# A nanobody loop against a hydrophobic patch with a charged rim

Burying hydrophobic surface favors binding, but stripping water from nearby charges is costly unless they find new partners. This site on the plasmid stabilization protein from the Rhizobium/Agrobacterium group poses both problems: its helices and adjoining strand present nonpolar side chains among arginines, a lysine and acidic residues.

Target sequence: MKLRFTPDAVRDLEELRDWLMPRSPSGHRHVVSAIRAALLRIQDQPQSGRPTARPDIREAIEPRYGFILPYTVRGNVLWVLRVYNARRHPLIWTDDSFG

Starting nanobody: QVQLQESGGGLVQAGGSLRLSCAASGRTSSIGQTGWYRQAPGKEREFVATIYRGGSTNYADSVKGRFTISRDNAKNTVYLQMNSLKPEDTAVYYCAAMTGFLALLGLDSSELYIYWGQGTQVTVSS

Here is the predicted structure of the unmutated complex.
Amino acid sequence: MKLRFTPDAVRDLEELRDWLMPRSPSGHRHVVSAIRAALLRIQDQPQSGRPTARPDIREAIEPRYGFILPYTVRGNVLWVLRVYNARRHPLIWTDDSFG
Amino acid sequence: QVQLQESGGGLVQAGGSLRLSCAASGRTSSIGQTGWYRQAPGKEREFVATIYRGGSTNYADSVKGRFTISRDNAKNTVYLQMNSLKPEDTAVYYCAAMTGFLALLGLDSSELYIYWGQGTQVTVSS
């Protein structure tokens, strides 16, 4: 299944990298690894995400850092819609969010 | 937030050489991977070459040994040196870039190239 990222999801990831990389390069590497694992899981099993109020949208839960990745499947394409942290405001990151 | 502009295309005889340039502007520090794609009339866009932020390169089999991708970080410019050009190399050549986060995911998908230039025409006459 092909992965695509909406402009909003790309912006979420760029903002995460811009904030985290200068403050904790090792934290950034760990976050990249965790998000990659979540993406590979839904790419392999597109129905594995939890249901939402929208019947066409599921959410991958990244358990180590608390990232939520809402996604939808259109044909052979899996669209990642956002990447945000359920434990914090989705677009606000703090040092406490990462070990 | 990243703009890419290709240049260096043109008409060249078979066996000749061209060097394409891809100048990046905007948030260029966010680029993790830059590549070249090409599209001939009536055909799908195809991969040509890529260069990672760390300097590693990869090439399509059809261009290995003839094309070289390189980068000048001071100028935020990626080059494609095309030698021993053949008529089948005739295409519009596109520069494309992937953010550092997306590049680090290690997912081999052209769909992750989110910034694209407008293209530059290369025509190789026999």
């Amino acid at each position: 299944m092909k992965l695509r990222f909406t402009p909003d999801a790309v912006r979420d990831l760029e903002e995460l990298r811009d904030w985290l990389m200068p403050r904790s390069p090792s934290g950034h590497r760990h976050v990249v690894s965790a998000i990659r694992a979540a993406l590979l899981r839904i790419q392999d099993q597109p129905q594995s995400g939890r249901p939402t109020a929208r019947p066409d949208i599921r959410e991958a839960i990244e358990p180590r850092y608390g990232f939520i990745l809402p996604y939808t499947v259109r044909g052979n394409v899996l669209w990642v819609l956002r990447v945000y942290n359920a434990r914090r405001h989705p677009l606000i990151w703090t040092d406490d969010s990462f070990g | 937030q990243v703009q890419l502009q290709e240049s260096g295309g043109g008409l060249v005889q078979a066996g000749g050489s061209l060097r394409l340039s891809c100048a990046a502007s905007g948030r260029t520090s966010s680029i993790g991977q830059t590549g070249w794609y090409r599209q001939a009339p009536g055909k799908e866009r195809e991969f040509v070459a890529t260069i990672y932020r760390g300097g590693s390169t990869n090439y399509a089999d059809s261009v290995k040994g003839r094309f070289t991708i390189s980068r000048d970080n001071a100028k935020n410019t990626v080059y494609l040196q095309m030698n021993s050009l053949k008529p089948e190399d005739t295409a519009v050549y596109y520069c494309a870039a992937m953010t550092g986060f997306l590049a680090l995911l290690g997912l081999d998908s052209s769909e992750l190239y989110i910034y694209w230039g407008q293209g530059t025409q290369v025509t190789v006459s026999s």

All structures and binding outcomes here are computed predictions, not measurements. Residues are numbered sequentially along each chain, not by an antibody scheme, and belong to the binder unless identified as the target's.

Each variant is made from and compared with the baseline, the best design so far. In the starting model, most contacts come from CDR3, the nanobody's third binding loop.

## CDR3 along the target's helices and strand

The substitutions F101Y and L112M together are predicted to weaken binding greatly. In the baseline, Phe101 nestles among target Leu13, Leu16, Arg17, Val32 and Ile35, while Leu112 rests on target Phe5. The variant cannot be placed reliably. Burying a tyrosine hydroxyl in this largely nonpolar pocket may be costly, although methionine could share the blame.

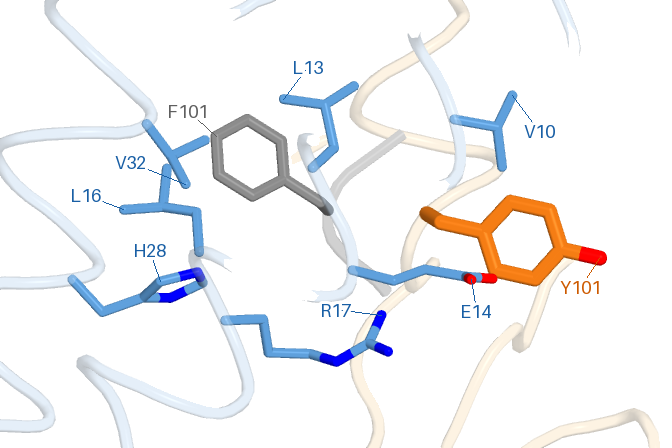
F101Y, with the old side chain in gray, the new one in orange, and target residues including Leu13, Leu16 and Val32 in blue. Dashes in these pictures mark polar contacts in a single prediction; the discussion ignores those that don't recur across predictions.

Combining F101L, E111W and I114Q is predicted to be strongly deleterious. The pocket loses its aromatic ring, the acid that pairs with target Arg4 disappears, and a polar amide replaces the isoleucine against target Val10. Any of these could matter, and no dependable binding geometry emerges to distinguish them.

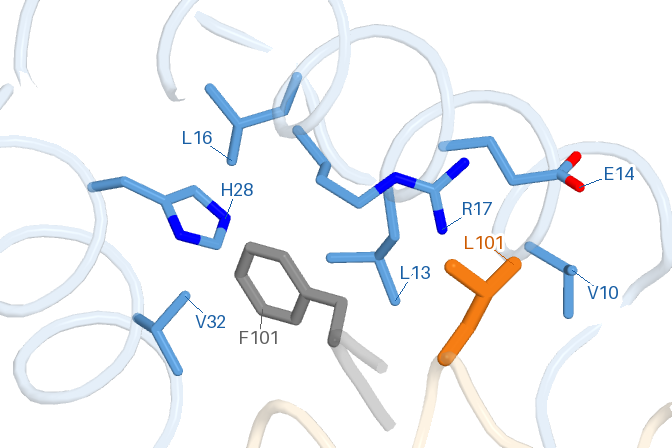
F101L among target residues including Leu13, Leu16, Arg17 and Val32.

G100K with I114V is predicted to strengthen binding greatly, and this variant becomes the baseline. Gly100 only grazes target Arg17, whereas Lys100 lies against it and Phe101 gives up its own contact there. Val114 keeps isoleucine's contact with target Val10. The hydrocarbon portion of lysine may provide enough packing to offset the neighboring positive charges, but the gain belongs to the pair of substitutions.

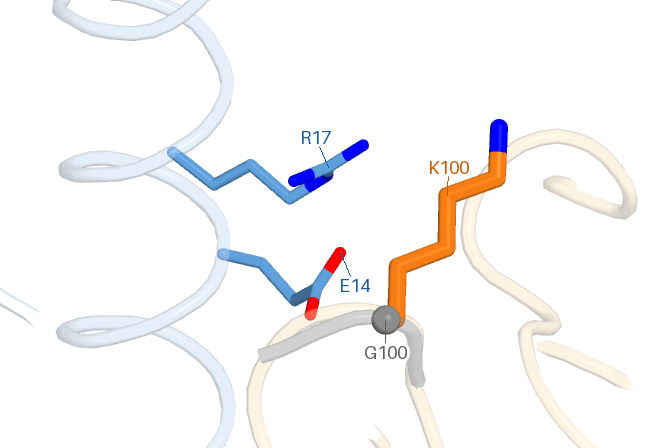
G100K beside target Glu14 and Arg17.

S30T with L102Q is predicted to weaken binding sharply. In the baseline, Ser30 of CDR1 touches target Glu14, and Leu102 meets the ring of target Phe5. The variant's position is uncertain. Glutamine is plausibly a poor replacement for leucine on this nonpolar surface, though threonine's added methyl group may also interfere.

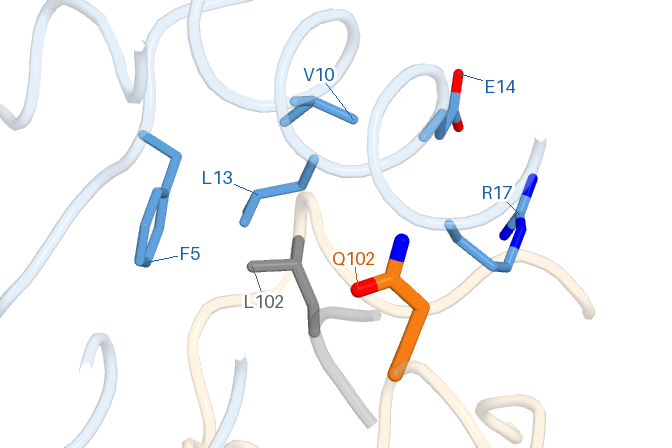
L102Q near target Phe5, Val10 and Leu13.

## The flanking loops and the edges of the site

The pair S30E and R53M is predicted to be neutral and is not kept. Methionine removes a CDR2 positive charge near target Arg17, but neither new side chain holds a steady contact. The binder shifts, losing the contacts of Ser30 and Thr99 with target Glu14 and of Lys100 with target Arg17. Meanwhile Phe101, Leu102 and Leu104 reach target Arg17, Leu13 and Arg29, respectively, so gains may offset losses.

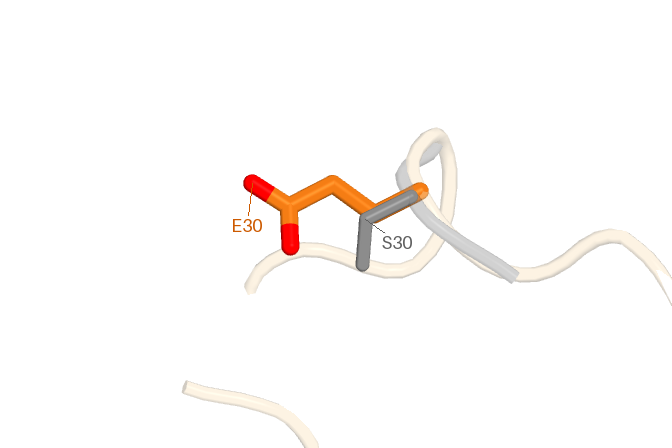
S30E, with the old binder laid onto the new pose and no target residue close enough to draw.

Together, Y52S, L104S and E111D are predicted to be beneficial, and all three carry forward. Position 52 in CDR2 has no lasting contact before or after, and Ser104 still touches target Val32. The shorter Asp111 gives up the salt bridge to target Arg4, stays against target Lys2, and hydrogen-bonds to the backbone of target Leu3. Phe101 regains target Arg17, and Val114 reaches target Phe5. The backbone bond may help fix the loop against the strand, although its contribution is not isolated.

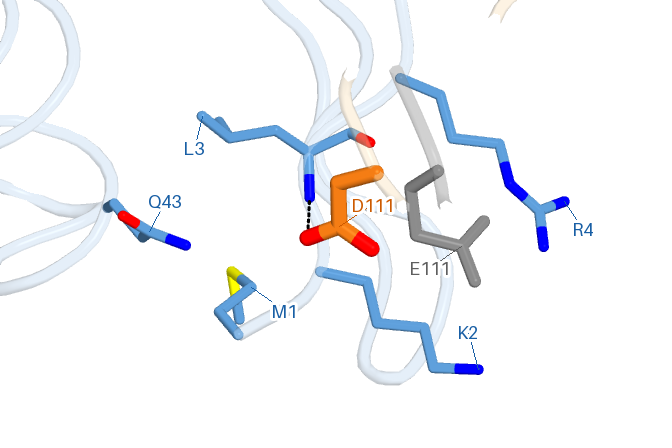
E111D beside target Lys2, Leu3 and Arg4.

## The nonpolar surface around target Phe5

A variant carrying S30R, L102P and S104F is predicted to be highly deleterious. The replaced residues touch target Glu14, Phe5 and Val32, respectively, and the new complex is too uncertain to interpret. Proline restricts the backbone and removes an amide hydrogen, so it may distort CDR3. The other substitutions put bulky groups where serines sit.

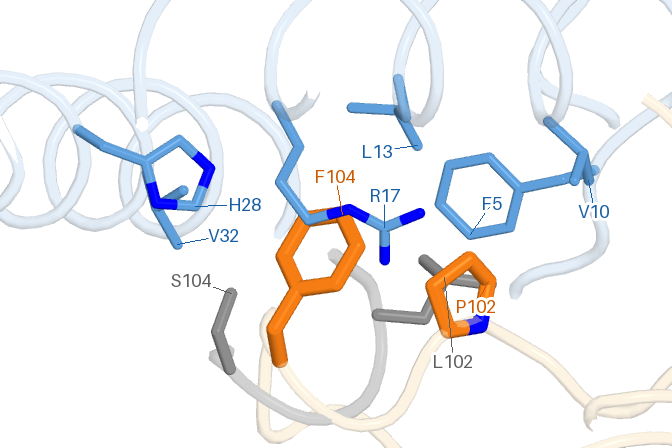
S104F and L102P with target residues including Phe5, Leu13, His28 and Val32.

K100L, L102V and V114L are jointly predicted to weaken binding substantially. The binder shifts: Leu100 loses target Arg17, Val102 leaves target Phe5 and only brushes target Leu13, and Leu114 keeps target Val10 but trades Phe5 for Glu14. New contacts from Phe101 and Leu105 apparently do not compensate. Hydrophobic character alone seems insufficient when a side chain's reach and branching change.

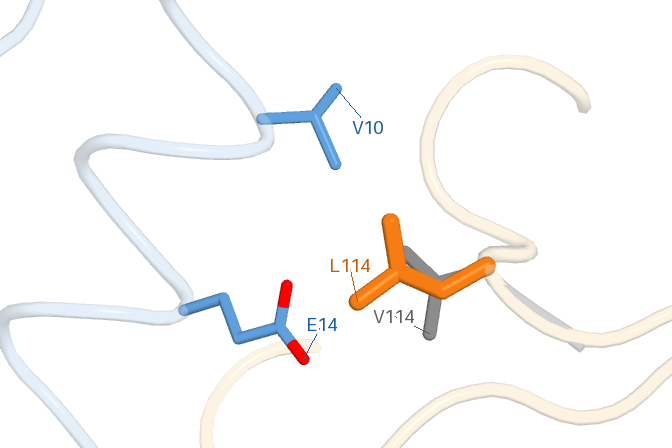
V114L near target Val10 and Glu14, with the old binder laid onto the new pose.

The combination of L102M, L112G and Y115V is predicted to be severely deleterious. Both baseline leucines lean on target Phe5, while Tyr115 just reaches target Val10. No trustworthy arrangement is found for the variant. Glycine removes a packing side chain and loosens the backbone, which, together with a flexible methionine, may leave target Phe5 poorly covered.

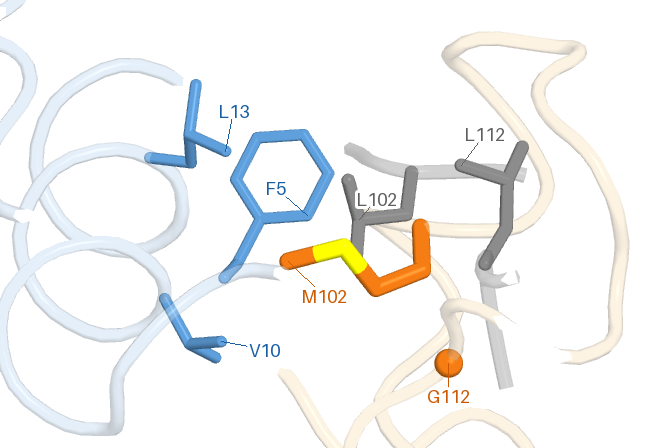
L102M and L112G around target Phe5, Val10 and Leu13.

## The polar rim at target Glu14 and Arg17

T99N with K100R is predicted to weaken binding greatly. Asn99 retains a hydrogen bond to target Glu14, but its packing moves to target Val10. Arg100 sits near the like charge of target Arg17 without lysine's close fit. Arg27 and Ser30 gain polar bonds to target Glu14, yet Phe101 and Asp111 lose their hydrogen bonds to target Glu14 and Leu3, and Ser104 leaves target Val32. This suggests poorer seating along much of CDR3.

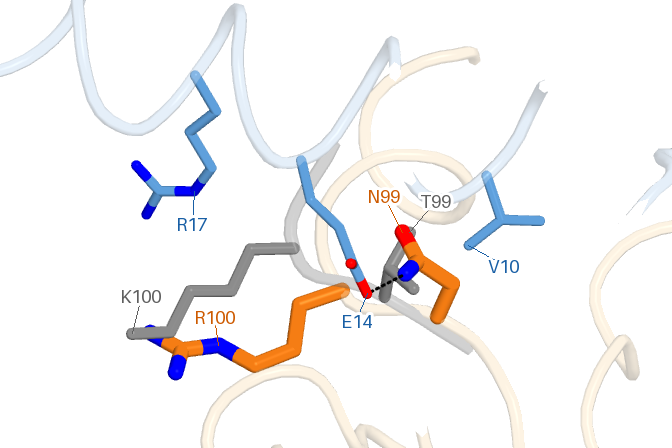
T99N and K100R beside target Val10, Glu14 and Arg17.

Introducing R27Q, T99Y and D111Q is predicted to be strongly deleterious. Arg27 of CDR1 has no stable contact in this baseline, whereas Thr99 and Asp111 hydrogen-bond to target Glu14 and the target Leu3 backbone. Tyrosine may be too bulky and glutamine too long to preserve those bonds, but there is no reliable model of the variant to check this against.

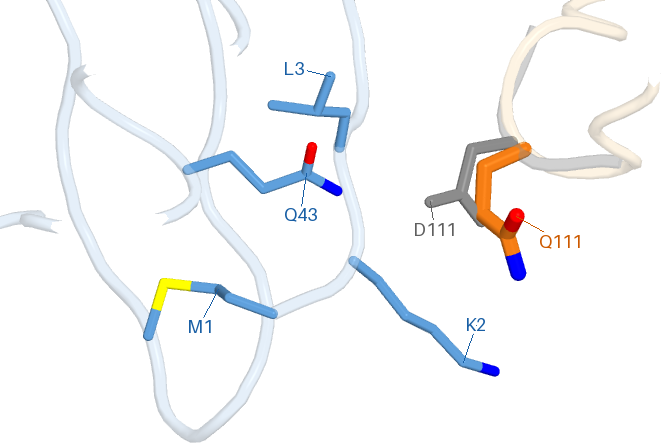
D111Q near target Lys2, Leu3 and Gln43, with the variant laid onto the earlier design's pose.

T99S plus L105I is predicted to weaken binding markedly. Ser99 keeps threonine's contacts with target Glu14, and Ile105 keeps leucine's packing and backbone hydrogen bond with target Arg36. The losses lie elsewhere, as Phe101 parts from target Arg17 and Ser104 from target Val32. These modest changes do not readily explain so large an effect.

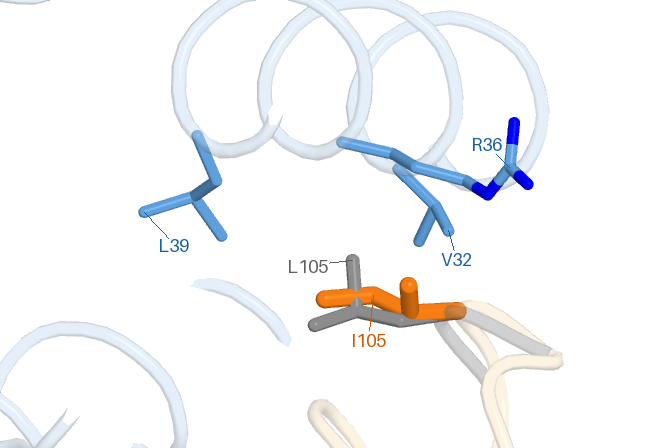
L105I beside target Val32, Arg36 and Leu39.

S104D with V114L is predicted to be neutral, leaving the baseline unchanged. Asp104 stays against target Val32 and adds a salt bridge to target Arg17 and a hydrogen bond to target His28. However, Leu114 holds target Val10 without reaching Phe5, and Asp111 loses its grip on target Leu3. Gains on the helices may be cancelled by losses on the strand.

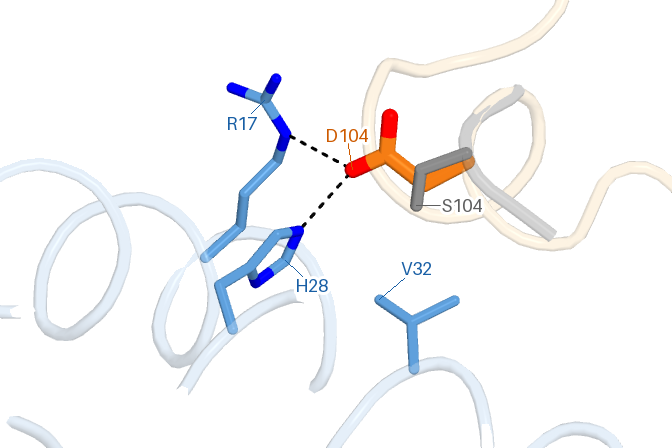
S104D with target Arg17, His28 and Val32.

K100R with S110E is predicted to strengthen binding, and both substitutions enter the baseline. Arg100 lies against target Arg17, as lysine does, despite the like charges. Glu110 has no persistent partner, so direct contacts do not explain the gain, though its charge may suit this basic site at longer range. Arginine is evidently tolerated at position 100, which casts suspicion on Asn99 in the earlier pairing.

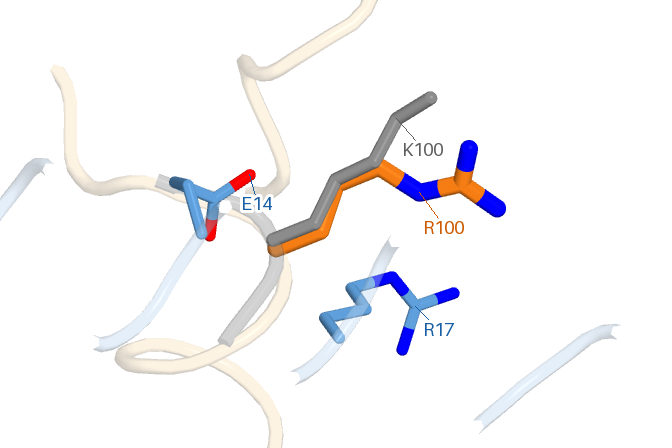
K100R beside target Glu14 and Arg17.

## From the middle of CDR3 to the target's strand

The L105V and Y115L variant is predicted to be highly deleterious. Val105 retains the backbone hydrogen bond to target Arg36, but its side chain meets target Leu13 and Val32 instead. Leu115 loses tyrosine's faint contact with target Val10, and Ser30 leaves target Glu14. Valine, like isoleucine, branches next to the backbone, a shape that may fit poorly here, although neither is tested alone.

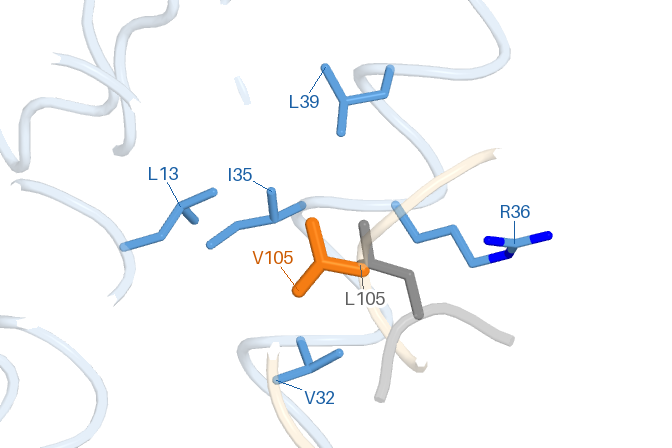
L105V among target Leu13, Val32, Ile35, Arg36 and Leu39.

F101I, L102F and L107I together are predicted to weaken binding severely. Ile101 touches target Arg17 and His28, abandoning the nonpolar pocket. Phe102 moves from target Phe5 to Val10 and Leu13, while Ile107 keeps target Leu40 but exchanges Arg36 for Leu3 and Phe5. Ser30 and Thr99 both lose target Glu14. Moving the aromatic ring one position along the loop does not appear to preserve its role.

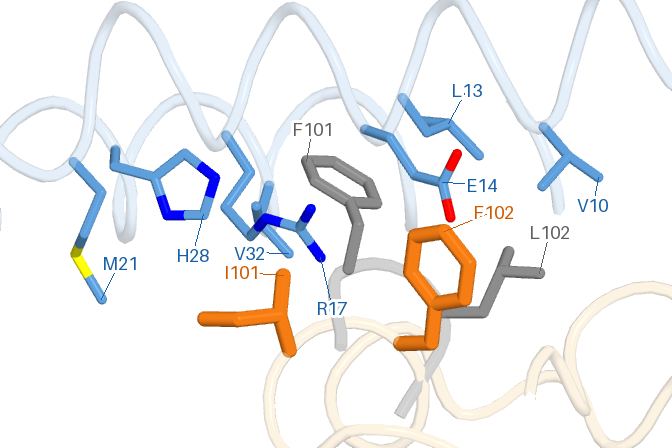
F101I and L102F with target residues including Val10, Leu13, Arg17 and His28.

Pairing L105P with D111N is predicted to be strongly deleterious. The variant has no well-defined placement. Proline may bend the backbone where Leu105 hydrogen-bonds to target Arg36, and asparagine keeps aspartate's size but removes the negative charge beside target Lys2 and the Leu3 backbone.

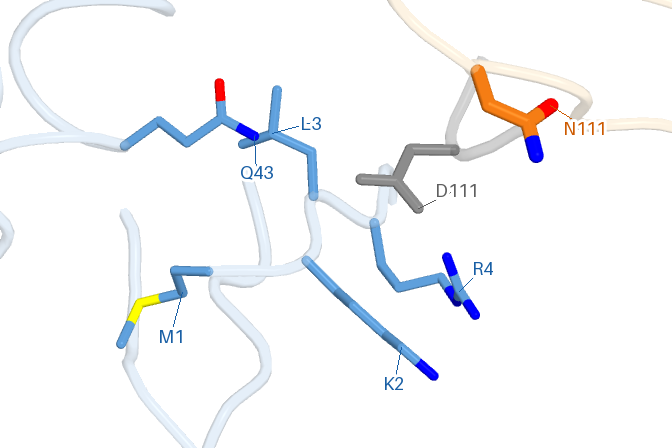
D111N near target Lys2, Leu3 and Arg4, with the variant laid onto the earlier design's pose.

R100G with D111E is predicted to weaken binding, so the baseline stands. Gly100 makes a backbone hydrogen bond to target Glu14 but has no side chain to lay against target Arg17. Glu111 forms a salt bridge with target Lys2 in place of the bond to target Leu3. Leu105 gains target Leu39, while Val114 loses target Phe5. Both substitutions restore starting residues, which supports a role for at least one of these positions in the earlier gains.

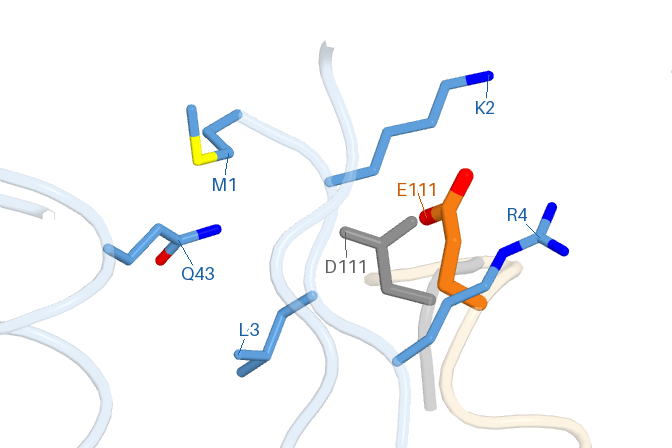
D111E beside target Lys2, Leu3 and Arg4.

## The whole interface

The best design carries Y52S, G100R, L104S, S110E, E111D and I114V. It is predicted to bind far more strongly than the start, and its interface is modelled with confidence.

Final sequence: QVQLQESGGGLVQAGGSLRLSCAASGRTSSIGQTGWYRQAPGKEREFVATISRGGSTNYADSVKGRFTISRDNAKNTVYLQMNSLKPEDTAVYYCAAMTRFLASLGLDSEDLYVYWGQGTQVTVSS

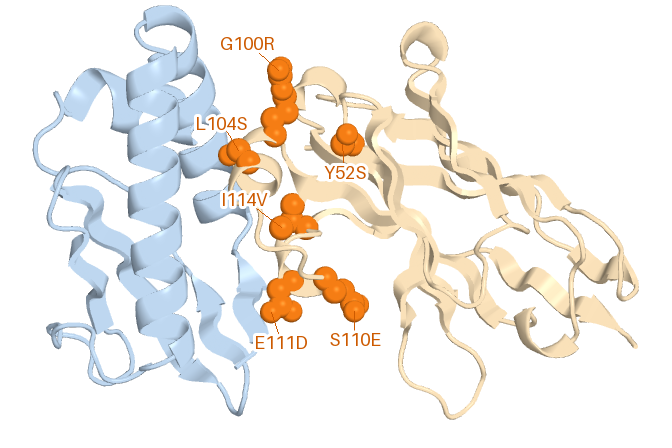
The final complex, with the target in pale blue, the binder in pale orange, and side chains that differ from the start as orange spheres.

The predictions favor a precisely shaped hydrophobic CDR3. Phe101 fills the pocket between the target's helices, Leu102 and Leu112 cover target Phe5, Val114 spans target Phe5 and Val10, and Leu105 and Leu107 lie along the target helix bearing Arg36 and Leu40.

At the rim, they favor Thr99 hydrogen-bonded to target Glu14, a long lysine or arginine at position 100 against target Arg17, and a short acid at 111 that reaches the target Leu3 backbone. Position 104 accepts a small polar residue, and position 110 accepts an acid.

They disfavor variants that replace Phe101, reshape the contacting leucines, put proline in the middle of the loop or enlarge Thr99. Because the substitutions come in groups, these preferences remain inferences. They suggest that an added salt bridge is worth little if the loop loses its fit elsewhere.